Changing a minibinder against Crl, one residue at a time

The target is the sigma factor-binding protein Crl from Moellerella wisconsensis.

Target sequence: MALPFDYSNGKYLKKFIDLGPYLRALKCQNDQYFFDSLVVCINTKIEPETREFWGWWLDLEKTDSEFVYRYQLGRYDNQGHWQAEPLDNHEVLSPIEQNIQDFHQRLCTVFDTLELKLLPSPQMTKFRLKLIA

Starting minibinder: MEKKYYAYRNVYGEPPLVFEFSDKEKFEAFKKALGYRALFFDNAEDFAAFVKFRGEPYKLIPVQ

Modelled complex:
Amino acid sequence: MALPFDYSNGKYLKKFIDLGPYLRALKCQNDQYFFDSLVVCINTKIEPETREFWGWWLDLEKTDSEFVYRYQLGRYDNQGHWQAEPLDNHEVLSPIEQNIQDFHQRLCTVFDTLELKLLPSPQMTKFRLKLIA
Amino acid sequence: MEKKYYAYRNVYGEPPLVFEFSDKEKFEAFKKALGYRALFFDNAEDFAAFVKFRGEPYKLIPVQ
Repeated sequence: MALPFDYSNGKYLKKFIDLGPYLRALKCQNDQYFFDSLVVCINTKIEPETREFWGWWLDLEKTDSEFVYRYQLGRYDNQGHWQAEPLDNHEVLSPIEQNIQDFHQRLCTVFDTLELKLLPSPQMTKFRLKLIA
Repeated sequence: MEKKYYAYRNVYGEPPLVFEFSDKEKFEAFKKALGYRALFFDNAEDFAAFVKFRGEPYKLIPVQ
């Protein structure tokens, strides 16, 4: 049974695409939404086509009447895949954390405006929760 | 060869739009208007790395 006011995944895509250029619309399906961001280039001295990046990605899933989010940080490799890797370099970590915090504030604002619930995933670590709290 | 600037913006229902500028003043005005809603590249190398990352078609719009 559809709810009385908003039943379209396309309606959420329209809202999410305006949060910034991070939504990967072709990777979104069936109440699952994917965002990613390249933040720091690992080696600028190699060919642009082979460069790898530190950054983040976000899995956002609608379950019933609420959305559950999971941020992960890591490396975007030269084969086009995110690799979850620990990042100990504060000069690299700090800009990534700032980028996530800025994005998450905008995400929370949109959810408040829409009167929708946004909750952290149980799979997300306490460290990641602290970054965006 | 003139220096080029790029603004990348997702839009709903069509490929992302990439605005290509040769005029720095127009680029800076566009940057101010869109803010966080777009990504901005002040050189072709950074833009090339980004489009490889996205791996998706986009529509190039030269700005006069």

All the structures and effects described here are computed predictions, judged at the binding interface, and none is measured.

Step 1. The first change puts threonine in place of Val11, a binder loop residue that only grazes the target's Ile17. Predicted affinity is essentially unchanged, and the starting design stays. Threonine grazes Ile17 too, while packing against that residue passes from the binder's Asn10 to its Tyr12. Such a marginal position probably has little reason to distinguish two similarly shaped side chains.

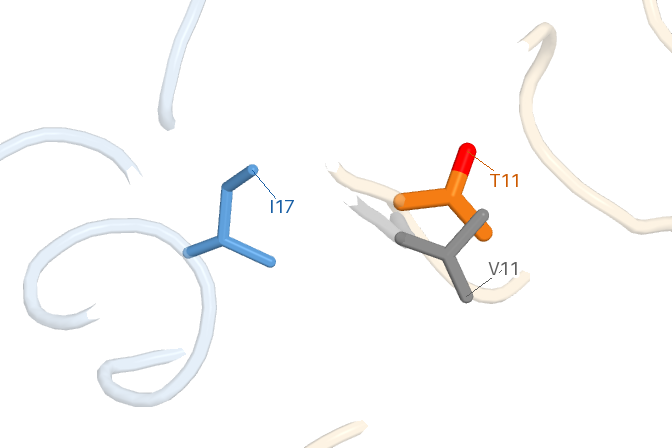
Threonine in place of Val11 near Ile17, with the old side chain gray, the new one orange and the target's residues blue. In every panel, a dashed line is a polar contact in that particular model; the text counts only contacts that most of the models share.

Step 2. Serine goes in place of Ala38, which sits in a binder loop and brushes the target's Pro21. The calculation is indifferent, so alanine stays. Serine makes the same light contact, suggesting that there is room for a hydroxyl but nothing to gain from it.

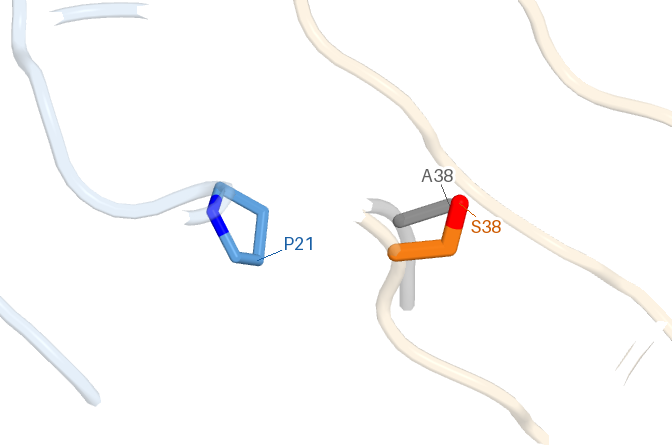
Serine in place of Ala38, beside the target's Pro21.

Step 3. Glutamine is tried in place of Tyr36, a binder loop residue lying against the target's Leu19 and Arg106. This is predicted to weaken binding greatly and is dropped. The complex cannot be modelled reliably, so the new contacts are unknown. A flexible amide is plausibly a poor substitute for a broad ring resting on nonpolar surface.

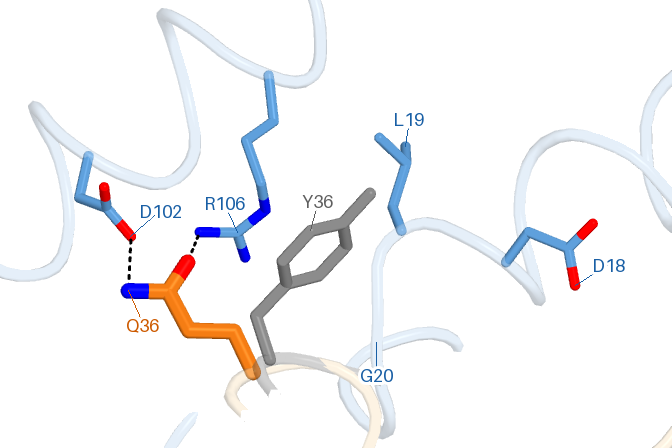
Glutamine in place of Tyr36, with target residues including Leu19 and Arg106.

Step 4. Methionine goes in place of Arg54, on the binder's second helix. The arginine hydrogen-bonds to the backbone of the target's Pro21 and Leu23. It also lies against the target's Arg24, despite their like charges, and bonds to it through its own backbone. The change is computed to be unfavorable, and arginine stays. Methionine only skims Arg24 and has no side-chain hydrogen-bond donors, so the lost bonds apparently outweigh any relief from repulsion.

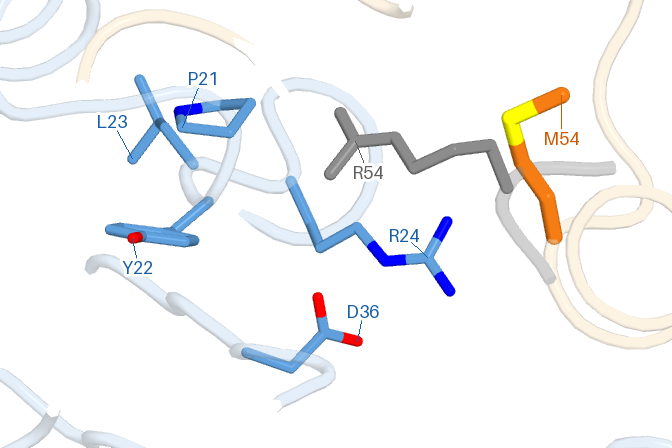
Methionine in place of Arg54, near the target's Pro21, Leu23 and Arg24.

Step 5. Next comes arginine in place of Tyr36, the binder ring that rests on the target's Leu19 and Arg106. Predicted affinity decreases sharply, and the change is discarded. No trustworthy binding arrangement emerges. A positive charge near Arg106 may hurt, but neutral glutamine also fares badly, so the missing ring is the simpler explanation.

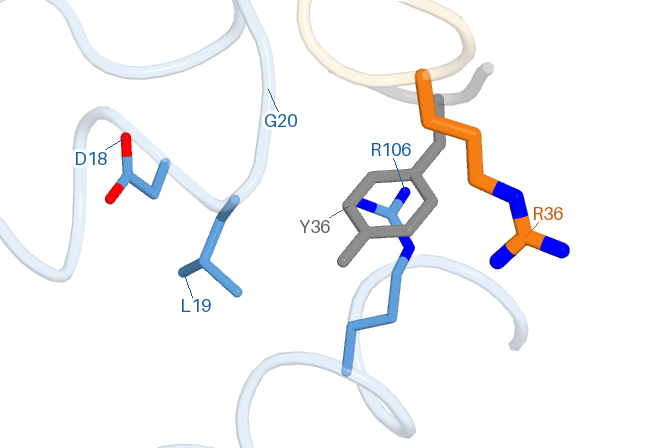
Arginine in place of Tyr36, with target residues including Leu19 and Arg106.

Step 6. Leucine is tried in place of the binder's Phe53, a second-helix residue nestled among the target's Asp36, Leu38, Tyr76 and Trp82, with a backbone hydrogen bond to Tyr76. Binding is predicted to stay about the same, and phenylalanine remains. Leucine keeps Leu38 and Tyr76, and trades the other contacts for Asn78 and the target's own Phe53. This largely hydrophobic patch seems able to accept another way of packing.

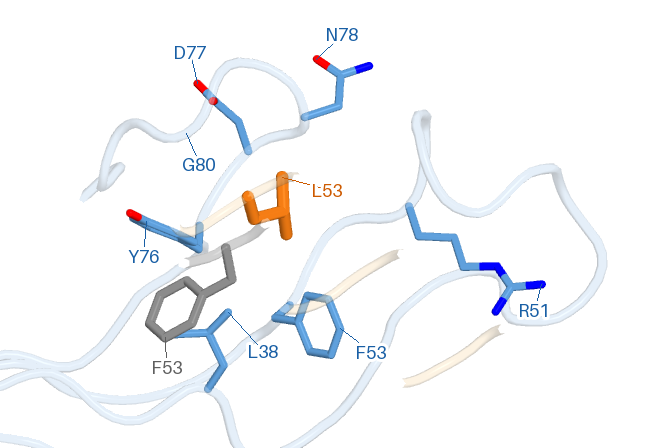
Leucine in place of the binder's Phe53, among target residues including Leu38, Phe53, Tyr76 and Asn78.

Step 7. Leucine goes in place of Ala38, the binder residue just touching the target's Pro21. The calculation disfavors it, so it is set aside. The modelled complex is too uncertain to read contacts from. Since serine is tolerated, crowding is a reasonable guess.

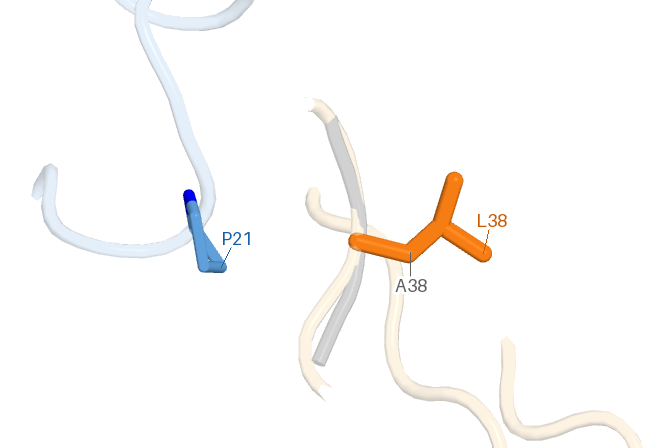
Leucine in place of Ala38, beside the target's Pro21.

Step 8. Glutamate is put in place of Arg54, which bonds to the target's backbone at Pro21 and Leu23 and lies against its Arg24. The variant is predicted to bind far more weakly and is not kept. Its placement on the target is uncertain. Although an acid might seem a natural partner for Arg24, it cannot donate hydrogen bonds and would probably repel the backbone carbonyl oxygens that arginine engages.

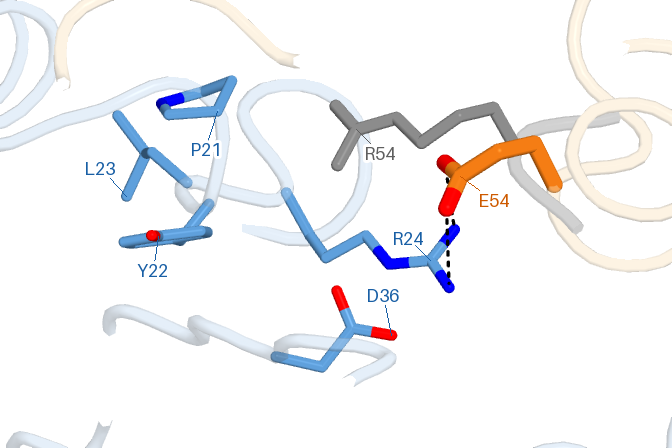
Glutamate in place of Arg54, near the target's Pro21, Leu23 and Arg24.

Step 9. Lysine goes in place of Arg37, a binder loop residue in glancing contact with the target's Asp18, Gly20 and Pro21. The change is computed to be neutral, and the starting design is still the best so far. Lysine retains both the charge and those faint contacts, which likely explains the tie.

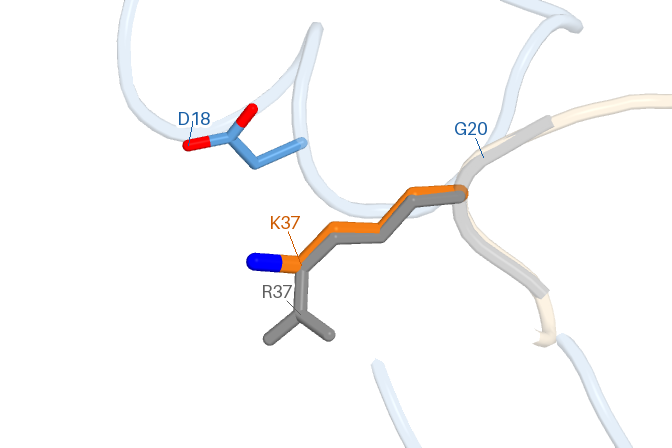
Lysine in place of Arg37, near the target's Asp18 and Gly20.

Step 10. Tyrosine is tried in place of Phe50, which lies on the binder's second helix and has no consistent contact with the target. This is predicted to strengthen binding, and the variant becomes the best design so far. Tyr50 hydrogen-bonds to the backbone of the target's Pro21, and since the hydroxyl is all that is added, that bond is the likely cause. The neighbors adjust as well. The binder's Ala48 meets the target's Pro48, and the binder's Phe53 shifts its backbone bond from Tyr76 to Arg24. The binder loses Tyr8's packing on Pro21 and Glu56's salt bridge to Arg24.

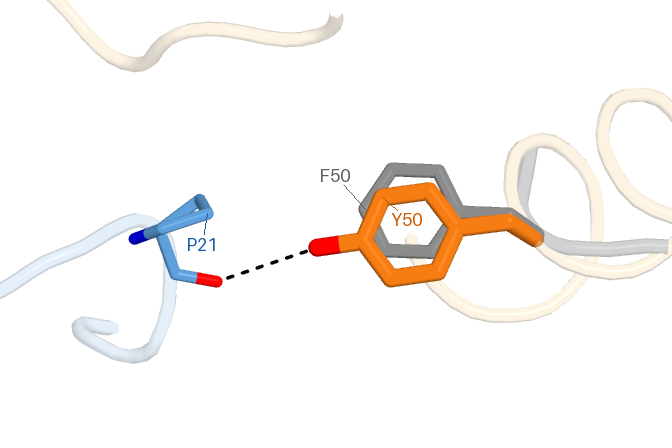
Tyrosine in place of Phe50, beside the target's Pro21.

Step 11. With Tyr50 carried forward, arginine goes in place of Ala38, at the edge of the target's Pro21. The calculation strongly disfavors the change, and alanine stays. The model settles on no dependable complex. Taken with serine and leucine, the result suggests that only small side chains fit here.

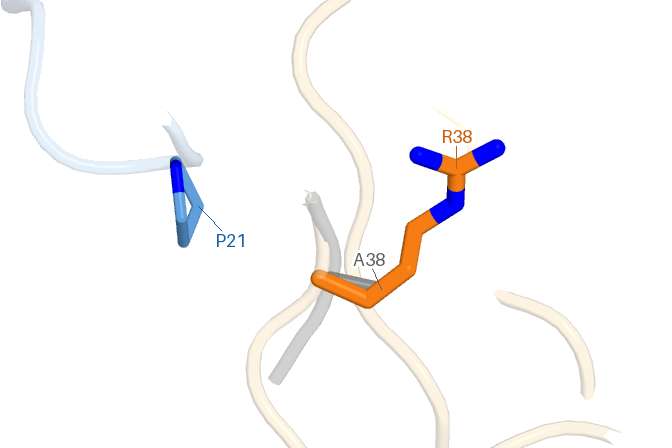
Arginine in place of Ala38, beside the target's Pro21.

Step 12. Aspartate goes in place of Glu45, a residue of the binder's second helix that lies against the target's Pro48 and forms a salt bridge with its Arg51. Predicted affinity increases, so Asp45 joins Tyr50 in the best design so far. Aspartate makes the same contacts, which therefore do not explain the gain. A shorter side chain may give up less freedom in forming the bridge.

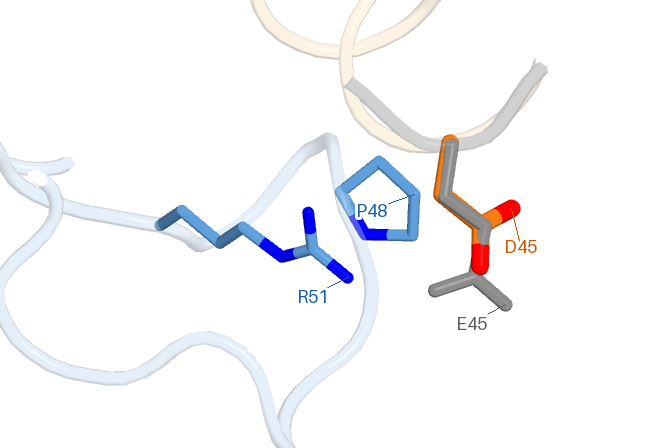
Aspartate in place of Glu45, with the target's Pro48 and Arg51.

Step 13. Serine is tried in place of Ala49, whose methyl group on the binder's second helix fits against the target's Pro48 and Phe53. The change is computed to be highly unfavorable and is dropped. Serine still touches the target's Phe53 and gains a hydrogen bond to the backbone of Pro48, but the binder's Lys52 loses its bond to the backbone of Glu49. A hydroxyl in this nonpolar spot probably costs more in shed water than its new bond repays.

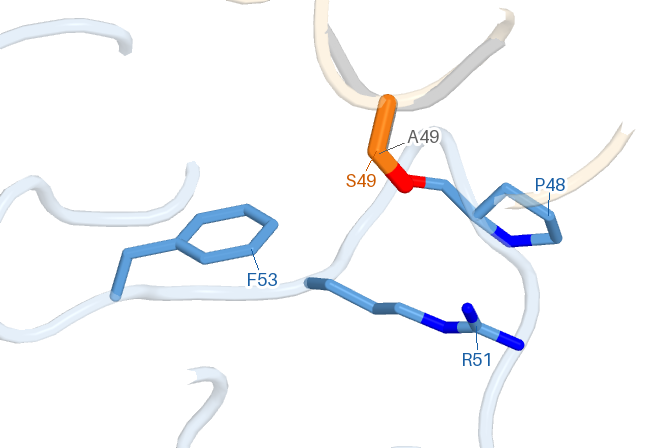
Serine in place of Ala49, with the target's Pro48, Arg51 and Phe53.

Step 14. Methionine goes in place of the binder's Phe53, which now contacts the target's Arg24, Asp36, Leu38, Tyr76 and Trp82. The variant is predicted to bind more weakly, so phenylalanine stays. Methionine reaches only Leu38, Tyr76 and the target's Phe53, and the binder's Asp45, Tyr50 and Lys52 lose their polar links to the target. A flexible chain may seat the helix less well than phenylalanine or branched leucine, though leucine was tried only in the starting design.

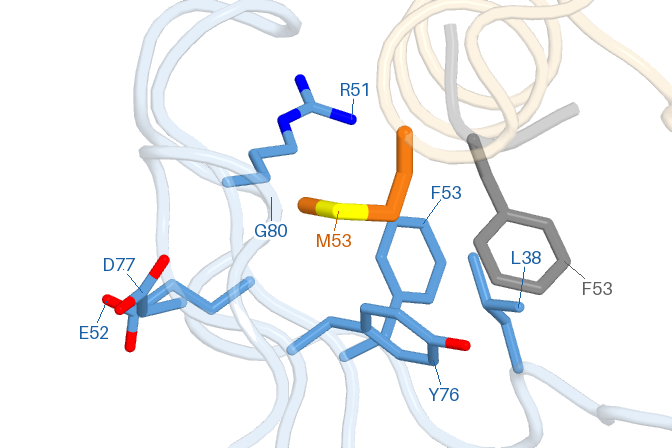
Methionine in place of the binder's Phe53, among target residues including Leu38, Phe53 and Tyr76.

Step 15. Glutamate is tried in place of Arg54 again, now alongside Asp45 and Tyr50. The arginine still bonds to the target's backbone at Pro21 and Leu23, close to Arg24. Predicted affinity decreases steeply, and arginine is retained. Glutamate hardly reaches Arg24 and forms no salt bridge with it. The binder's Tyr50 turns from Pro21 to Arg24, and Asp45 loses Arg51. As with methionine, the missing donors are the likely problem, probably made worse by the negative charge.

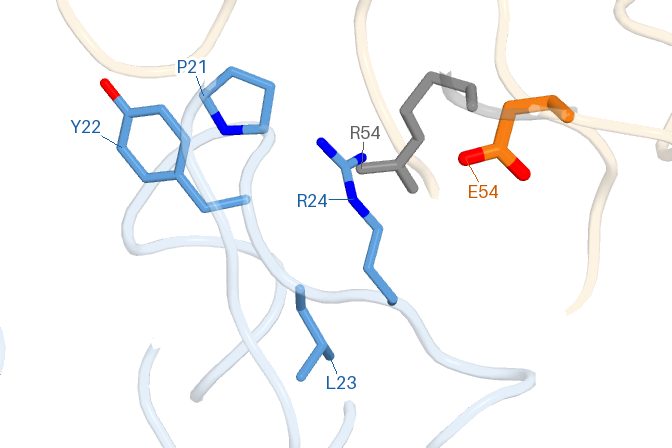
Glutamate in place of Arg54, near the target's Pro21, Leu23 and Arg24.

Step 16. Valine goes in place of Tyr8, on the binder's first strand, which in the best design so far again rests on the target's Pro21. This is predicted to weaken binding and is not kept. Valine scarcely reaches the proline, and the binder loses the hydrogen bonds from Tyr50 to Pro21 and from Arg54 to Leu23. The larger ring may help hold this target loop in position for its other partners.

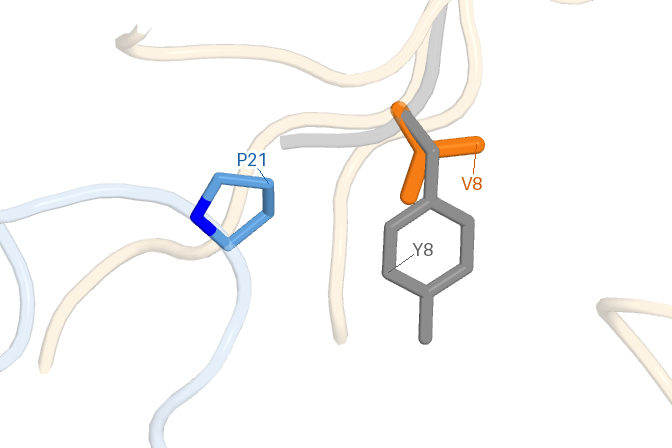
Valine in place of Tyr8, beside the target's Pro21.

Step 17. Valine is put in place of Ala48, a residue of the binder's second helix that touches the target's Pro48. Predicted affinity holds about level, and alanine stays. Valine keeps Pro48 and also reaches the target's Glu49, but nonpolar contact with a charged residue probably adds little.

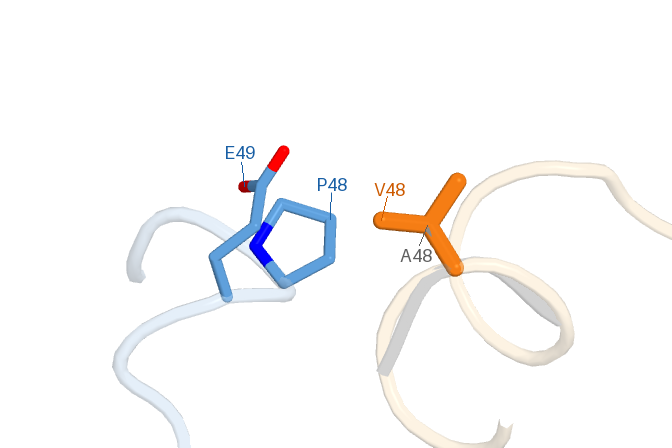
Valine in place of Ala48, with the target's Pro48 and Glu49.

Step 18. Leucine goes in place of Asn10, a binder loop residue that lies against the target's Pro21 and hydrogen-bonds to the backbone of its Leu23. The variant is predicted to bind more tightly and becomes the best design so far. Leucine gives up the hydrogen bond but packs against both Pro21 and Leu23. Covering these nonpolar side chains seems to be worth more than the amide's bond.

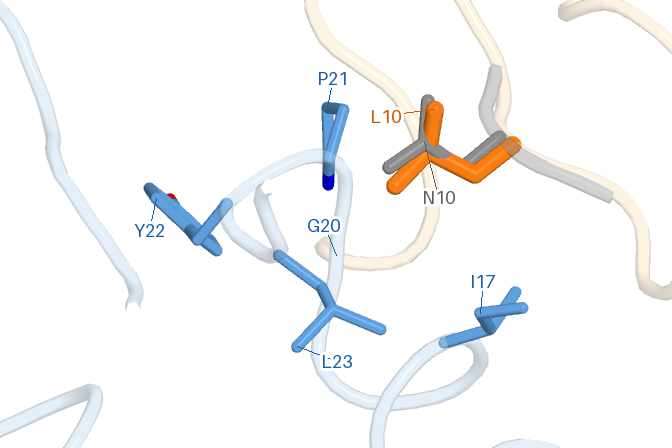
Leucine in place of Asn10, with target residues including Ile17, Pro21 and Leu23.

The best design overall carries Leu10, Asp45 and Tyr50. Its interface is modelled with confidence, and it is predicted to bind much more tightly than the starting design.

Final minibinder: MEKKYYAYRLVYGEPPLVFEFSDKEKFEAFKKALGYRALFFDNADDFAAYVKFRGEPYKLIPVQ

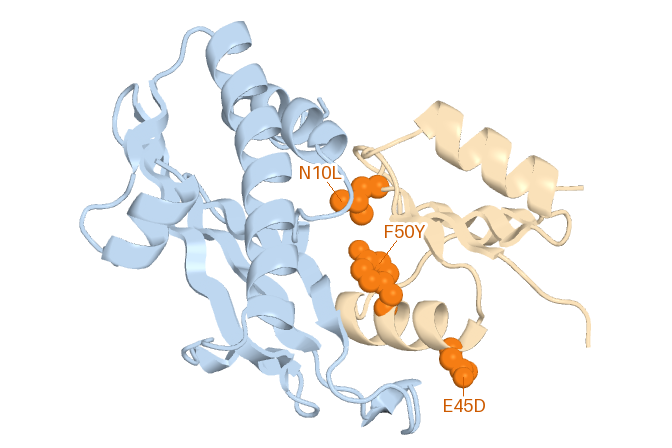
The whole final complex, with the target pale blue, the binder pale orange and the side chains that differ from the start as orange spheres.

The predictions favor a binder that meets the target's loop from Pro21 to Arg24 in two ways. Its backbone takes hydrogen bonds from the binder's Arg54 and Tyr50, while its nonpolar side chains suit cover from Leu10 and Tyr8. Elsewhere, the calculation prefers the ring of Tyr36 against the target's Leu19 and Arg106, and phenylalanine at binder position 53 against Leu38, Tyr76 and Trp82, although leucine is tolerated there in the starting design. Around the target's Pro48 and Arg51, it favors a short acid at binder position 45 and a small nonpolar residue at 49.

The binder changes to avoid, by these predictions, are an acid or methionine at 54, glutamine or arginine at 36, bulk at 38, a hydroxyl at 49, methionine at 53 and a smaller side chain such as valine at 8. Conservative changes at 11, 37 and 48 are computed to matter little.